Student: The target is small ribosomal subunit protein uS15, from Bacteria candidate phyla: MLSKRKKDNLIKKYAQKKGDTGSPEVQAAILTAEIDELAKHLKNHRKDFSSRNGLLAKVVKRRKLLAYLANEDMERYNKITDDLKIKKMAFDGPKTSLKSDSQLDSGVDEDDMDDEDSMEEDK

The starting binder is a nanobody: QVKLEESGGGLVQAGGSLRLSCAASGSISNFFNVGWFRQAPGKEREFVADIIIVLDSAYYADSVKGRFTIYRDNYKNTVYLQMNSLKPEDTAVYYCNAMALRKPAEYWGQGTQVTVSS

Predicted complex (target, then binder):
């Protein structure tokens, strides 16, 4: 996980106003740093499926935050995705279409984050 | 069934370049990552580079950083490893590797020999 110092630095860098600790930009920056640490961890622990699932969950959470931001302020969305070097999402219609196109674009959505694969159900 | 087909290995002089290809039988978006490992005789298989698909981010072992570049072509469902400034210590069998996105499944190619002569 991120150190308190690194987390505080990200908050300062991406705050939208004084005291901002929770804007989509700050949350996305923190999630992005956490995703990078998990990705580095997984290089030496390729079968740590708990960490893989954690990374995927953080990617989904970041996508939801950025989708919210895009709906509220596309300029802020474009700036933060450029700053963090995040691939921009496709917005082909209603704001909620992220679930309908997630499998082909990023390979992750809420359905992919279900525990079904980890449970190995005998249906 | 998932198949990974490697190509591009061979013999090259030190300082030269090669490009390895790994063609997947299905969409690479169904993988968590696609990448390359290598194994020299008598040594453990070691990580070289990969792309975590959901992040579209490349990662490299320190020994190859700056010399090797991994990238993908979604339309061809192919991942490439461009190897520049090759050294004799890069001599190994190079394996394409992919992890499934949603399950603990791992796939390996058959390997392609890269030999770097001095």
């Amino acid at each position: 996980m991120l150190s308190k110092r690194k987390k505080d630095n990200l908050i300062k860098k991406y705050a939208q106003k004084k005291g901002d600790t929770g804007s989509p930009e700050v949350q996305a920056a923190i999630l992005t740093a956490e995703i990078d640490e998990l990705a580095k961890h997984l290089k030496n622990h390729r079968k740590d499926f708990s960490s893989r699932n954690g990374l995927l969950a953080k990617v989904v959470k970041r996508r939801k935050l950025l989708a919210y931001l895009a709906n509220e302020d596309m300029e802020r969305y474009n700036k933060i995705t450029d700053d963090l070097k995040i691939k921009k999402m496709a917005f082909d219609g209603p704001k909620t279409s992220l679930k309908s196109d997630s499998q082909l674009d990023s390979g992750v959505d809420e359905d992919d984050m279900d525990d079904e694969d980890s449970m190995e159900e005998d249906k | 069934q998932v198949k990974l087909e490697e190509s591009g290995g061979g013999l090259v002089q030190a300082g030269g370049s090669l490009r390895l290809s790994c063609a997947a039988s299905g969409s690479i978006s169904n993988f968590f990552n696609v990448g390359w490992f290598r194994q020299a005789p008598g040594k453990e298989r070691e990580f070289v580079a990969d792309i975590i698909i959901v992040l579209d981010s490349a990662y490299y072992a320190d020994s190859v950083k700056g010399r090797f570049t991994i990238y993908r072509d979604n339309y061809k469902n192919t991942v490439y490893l461009q190897m520049n400034s090759l050294k004799p210590e890069d001599t190994a069998v190079y394996y394409c590797n992919a992890m499934a996105l949603r399950k603990p499944a791992e796939y390996w190619g058959q390997g392609t020999q890269v030999t770097v002569s001095s």

How does it sit?

Tutor: It lies against a mostly helical surface. Numbering each chain sequentially, binder F32 in CDR1 rests on target L42, R52, L55 and L56. CDR2 covers target I35, A39, K43, L56 and V59, while CDR3 reaches target R46, F49 and R52. All structures and binding changes here are computed predictions, not experimental observations.

Student: What does A105K in CDR3 do?

Tutor: It is predicted to improve binding, and is carried forward. Neither residue holds a steady target contact, but the backbones of binder L101 and R102 gain hydrogen bonds to target R52. The benefit may come indirectly, through how the loop sits.

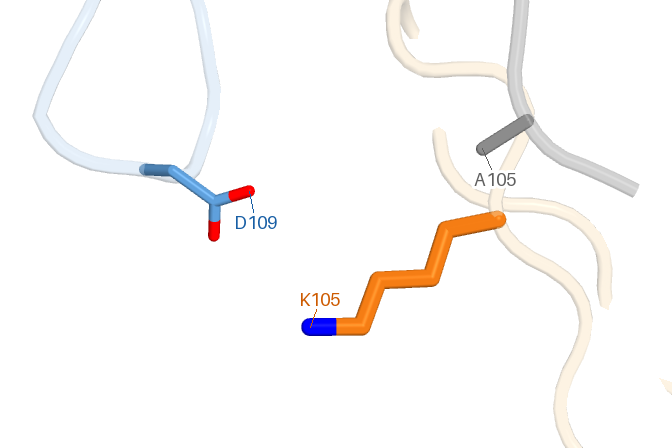
A105K near target D109, with the old side chain gray, the new one orange and target residues blue. Dashes in these pictures mark polar contacts in a single prediction; some don't hold up in repeat predictions, and the text doesn't count them.

Student: What about S29P and N33G in CDR1, with D56G in CDR2?

Tutor: This mutant is predicted to impair binding greatly. Binder S29 and N33 only graze the target, whereas D56 forms a salt bridge with target K87. None of the replacements keeps a steady contact, and the pose moves. The lost bridge or altered loop flexibility could be responsible.

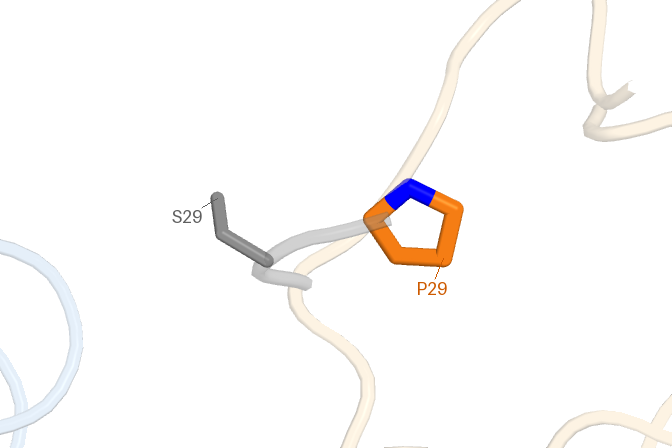
S29P, with the old binder laid onto the new pose and no target residue close enough to draw.

Student: And F32T, L101Y and P104V?

Tutor: Predicted binding is severely impaired. In the best design so far, binder F32 fills a largely hydrophobic patch, L101 touches target L56, K99 and L104, and P104 leans on target F49. The mutant cannot be placed reliably, so its contacts are unknown, though threonine would probably cover less of that patch.

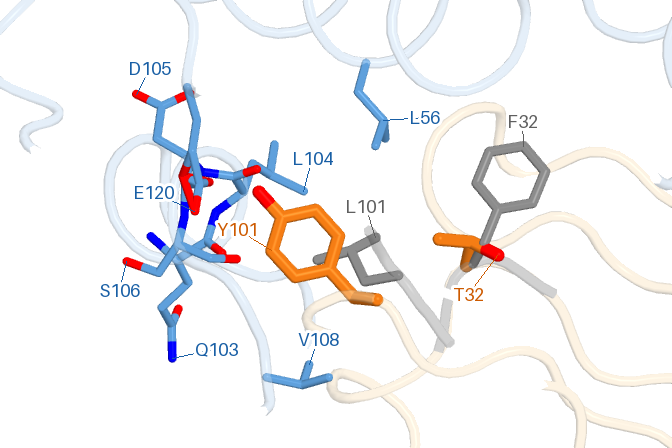
L101Y and F32T laid onto the earlier pose, with target residues including L56, Q103 and L104.

Student: How do N30V, L55Y and L101V fare?

Tutor: They are predicted to impair binding heavily, and yield no dependable pose. Valine cannot make binder N30's side-chain hydrogen bond to target K99, tyrosine may crowd binder L55's spot against target I35, and valine reaches less far than binder L101. Any of these could matter.

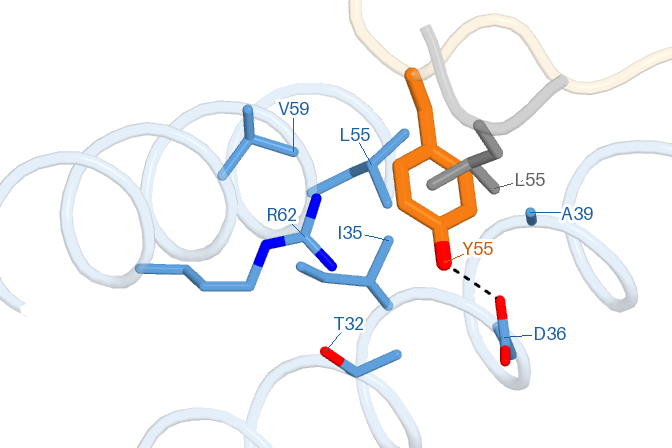
L55Y with target residues including I35, V59 and R62.

Student: What happens with N30S, Y59V and R102Y?

Tutor: A large impairment of binding is predicted. Binder S30 loses the hold on target K99, although V59 still touches target K43 and Y102 lies against target L56 and V108. The binder shifts, and positions 101 and 102 lose their backbone bonds to target R52. A new salt bridge from binder D50 to target R46 apparently cannot compensate.

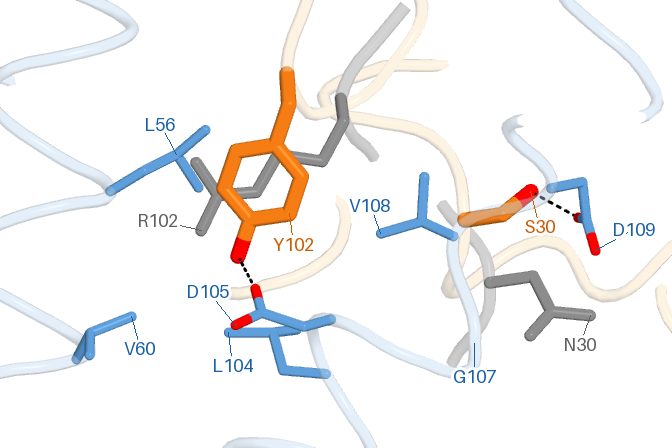
R102Y and N30S with target residues including L56, L104 and V108.

Student: And N30E, F32Y and E106Y?

Tutor: These are predicted to impair binding. Binder E30 lets go of target K99, and Y32 keeps much of the phenylalanine's patch but loses target L56. Binder Y106 trades a salt bridge with target R46 for a bond to its backbone and packing against R46 and F49. The pose changes too, and binder R102 releases target R52, so no single cause stands out.

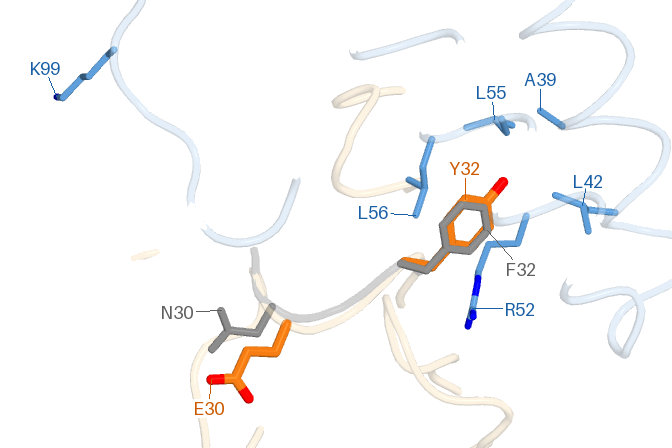
F32Y and N30E with target residues including L42, R52, L55, L56 and K99.

Student: What of L55A, K103S and P104Y?

Tutor: Binding is predicted to be impaired. Binder A55 only brushes target I35, which the leucine presses against. Binder Y104 keeps target F49 and adds a hydrogen bond to target N53, but in the shifted pose positions 102 and 103 lose their backbone bonds to target R52. The losses seem to outweigh the gains.

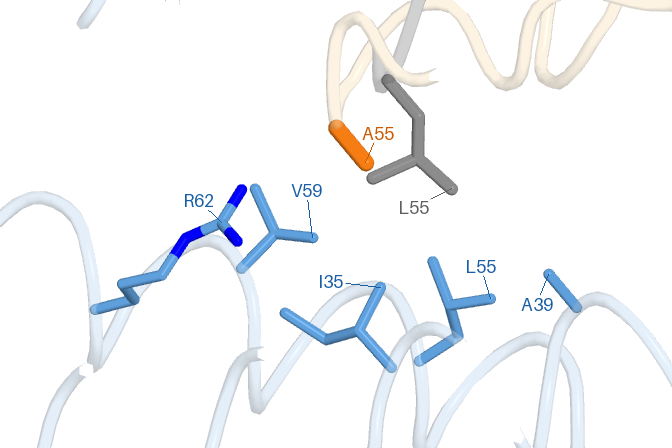
L55A with target residues including I35, V59 and R62.

Student: What does I52V do alone?

Tutor: It is predicted to impair binding. Binder I52 in CDR2 rests on target A39, while valine, a carbon shorter, just skims target K43. Binder F47 gains contact with K43, but in this setting that seems not to replace the lost packing.

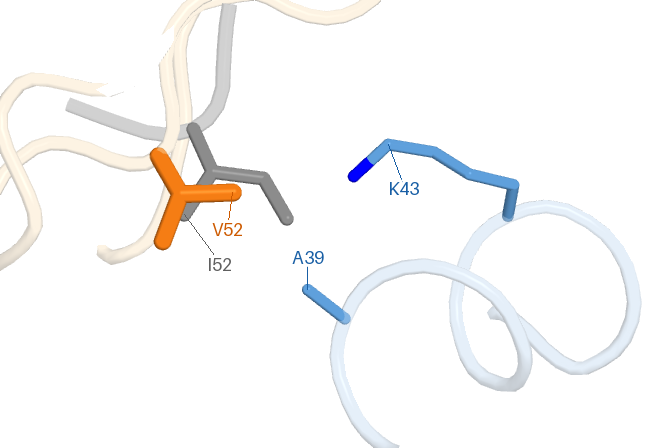
I52V with target A39 and K43.

Student: And K103Y?

Tutor: The prediction is impaired binding. Tyrosine keeps this position's backbone bond to target R52, but the pose moves and binder L101 and R102 lose theirs. Lysine may also suit the acidic target stretch nearby, around D112.

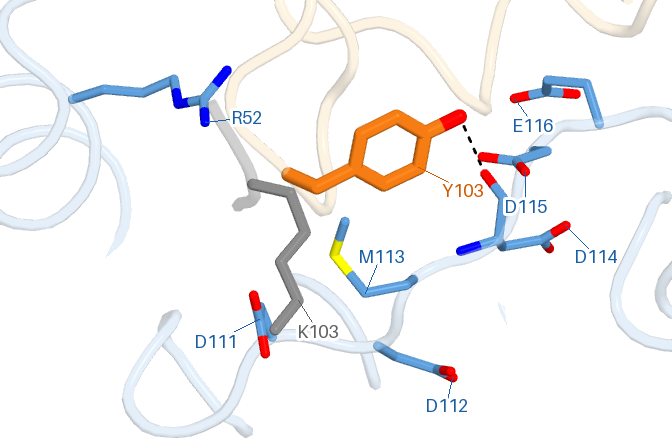
K103Y with target residues including R52, D112 and E116.

Student: How about F32G, N97S and M99G?

Tutor: They are predicted to impair binding drastically, and no trustworthy pose emerges. The glycines remove binder F32's ring and M99's packing against target F49, while serine may be too short for binder N97's hydrogen bond to target R46. Their separate costs are unknown.

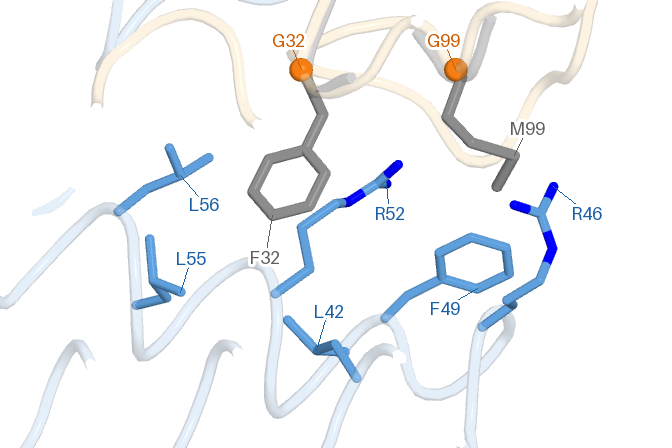
F32G and M99G laid onto the earlier pose, with target residues including L42, F49, R52 and L56.

Student: What about P104W?

Tutor: This substitution alone is predicted to impair binding greatly, leaving the pose uncertain. Binder P104 sits against target F49 and restricts the CDR3 backbone. Tryptophan may be too bulky or lose that restraint, and the latter would also apply to the earlier valine and tyrosine mutants.

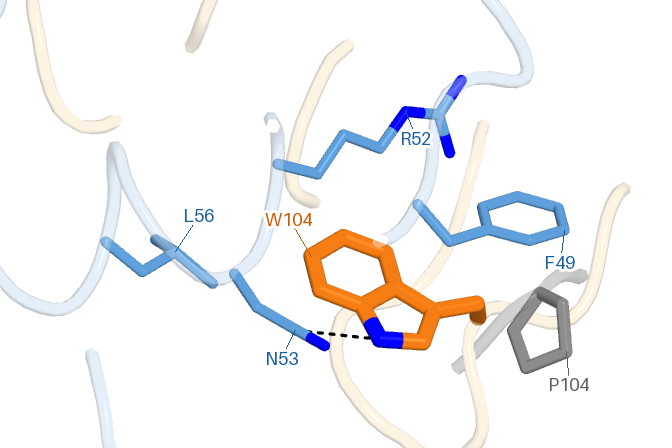
P104W with target F49, R52, N53 and L56.

Student: And N33D, A100S and E106D?

Tutor: Together they are predicted to improve binding, and all are kept. Binder position 33 goes from a glancing contact to a salt bridge with target R46, while position 106 moves its bridge from R46 to target K47. Binder S100 retains the backbone bond to target R52. Pairing both basic residues with acids plausibly helps, though no substitution is isolated.

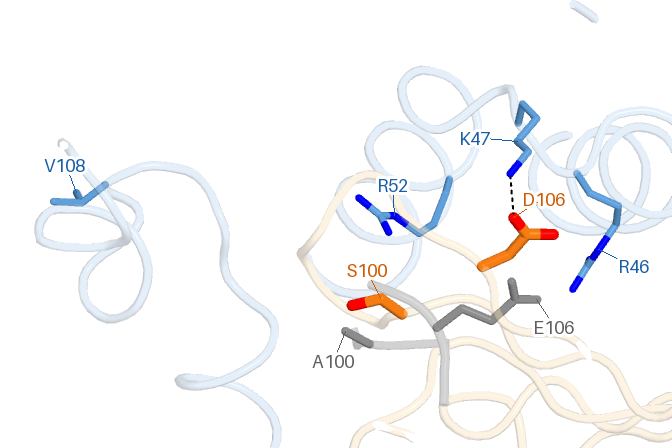
E106D and A100S with target R46, K47, R52 and V108.

Student: What comes of I52V, A58E and A98V?

Tutor: Predicted binding improves, making this the best design so far. Binder V52 again gives up target A39, E58 has no steady contact, and V98, like the alanine, hardly touches target R46. However, the pose shifts, and binder Y59 gains a hydrogen bond to target D36 and packing against K40. That may explain the gain. Since I52V fares worse alone in an earlier design, its effect may depend on context, or the other substitutions may outweigh it.

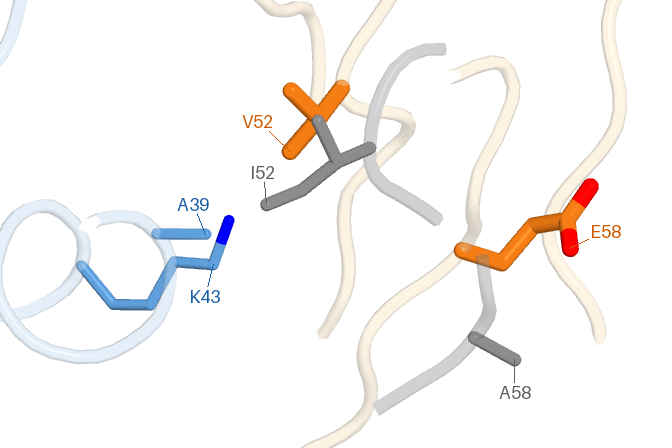
I52V and A58E with target A39 and K43.

Student: And Y59R?

Tutor: It is predicted to impair binding sharply. Binder Y59 bonds to target D36 and lies along A39, K40 and K43. Arginine keeps K43 and bonds to the A39 backbone, but loses D36 and K40, and binder D50's salt bridge to K43 disappears. A positive charge probably sits poorly beside these lysines.

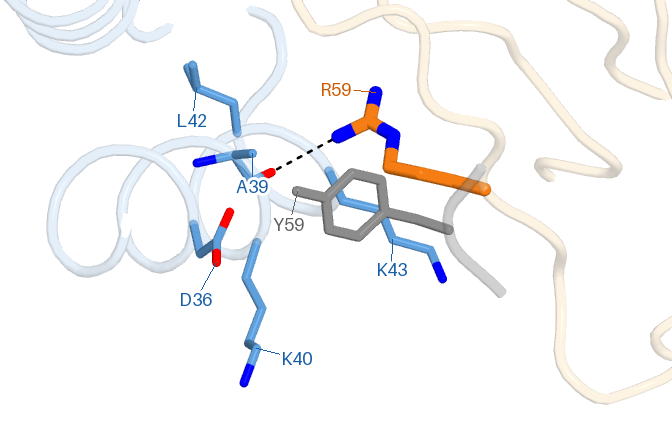
Y59R with target residues including D36, A39, K40 and K43.

Student: What does R102W do?

Tutor: Predicted binding is essentially unchanged, and arginine stays. Tryptophan exchanges a hydrogen bond to the backbone of target Q103 for packing against target V108. Although the pose moves, the backbone bond to target R52 survives, perhaps explaining the tolerance.

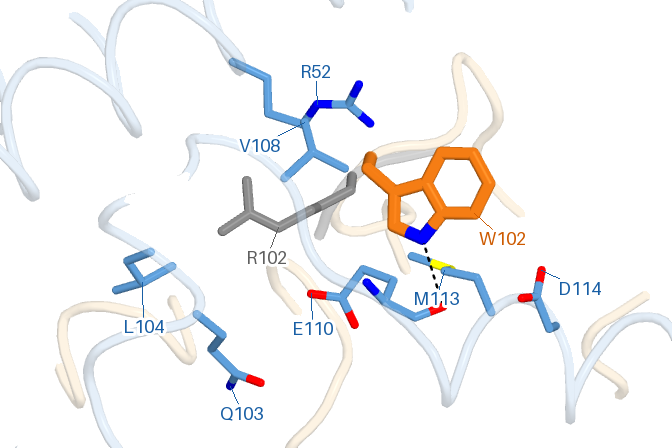
R102W with target residues including R52, Q103 and V108.

Student: And Y59W, L101I and Y107F?

Tutor: They are predicted to impair binding severely, with no reliable placement. Tryptophan lacks the hydroxyl that binder Y59 offers target D36, and isoleucine changes binder L101's shape against target L56 and Q103. Binder Y107 only grazes target E116, so it seems a less likely cause.

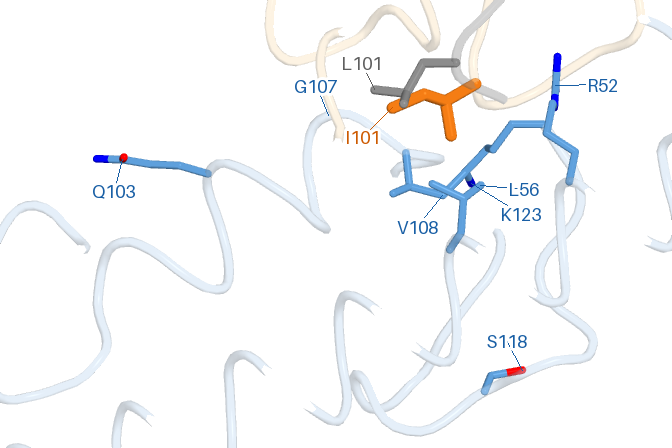
L101I with target residues including R52, L56 and Q103.

Student: Which design is best overall?

Tutor: The one carrying N33D, I52V, A58E, A98V, A100S, A105K and E106D. It is predicted to bind far better than the start, with a confidently modelled interface.

Its sequence is: QVKLEESGGGLVQAGGSLRLSCAASGSISNFFDVGWFRQAPGKEREFVADIVIVLDSEYYADSVKGRFTIYRDNYKNTVYLQMNSLKPEDTAVYYCNVMSLRKPKDYWGQGTQVTVSS

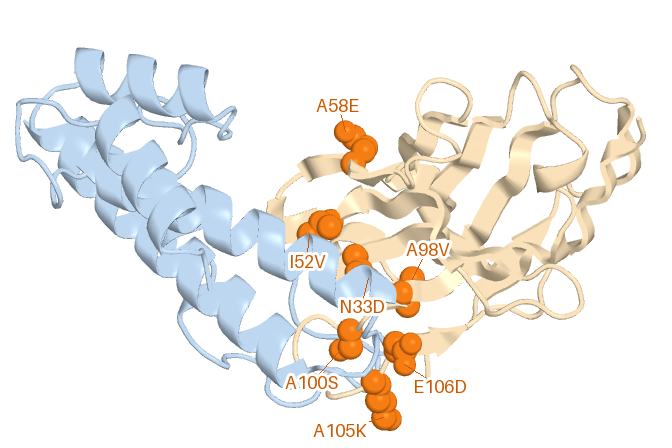
The final complex, with the target pale blue, the binder pale orange and side chains that differ from the start as orange spheres.

Student: So what does this target want from a binder?

Tutor: The predictions favor a CDR3 whose backbone, from positions 100 to 103, hydrogen-bonds to target R52, with P104 against target F49, K103 near target D112 and lysine at 105. They favor acidic binder residues at 33, 50 and 106, facing target R46, K43 and K47 respectively, and tyrosine at 59 reaching target D36. Binder F32, L55, M99 and L101 supply hydrophobic packing, although their importance is inferred only from combined substitutions. Position 102 tolerates tryptophan as well as arginine. The predictions argue against arginine at 59, tyrosine at 103, tryptophan at 104, and combinations that strip away the hydrophobic packing or pull CDR3 off target R52.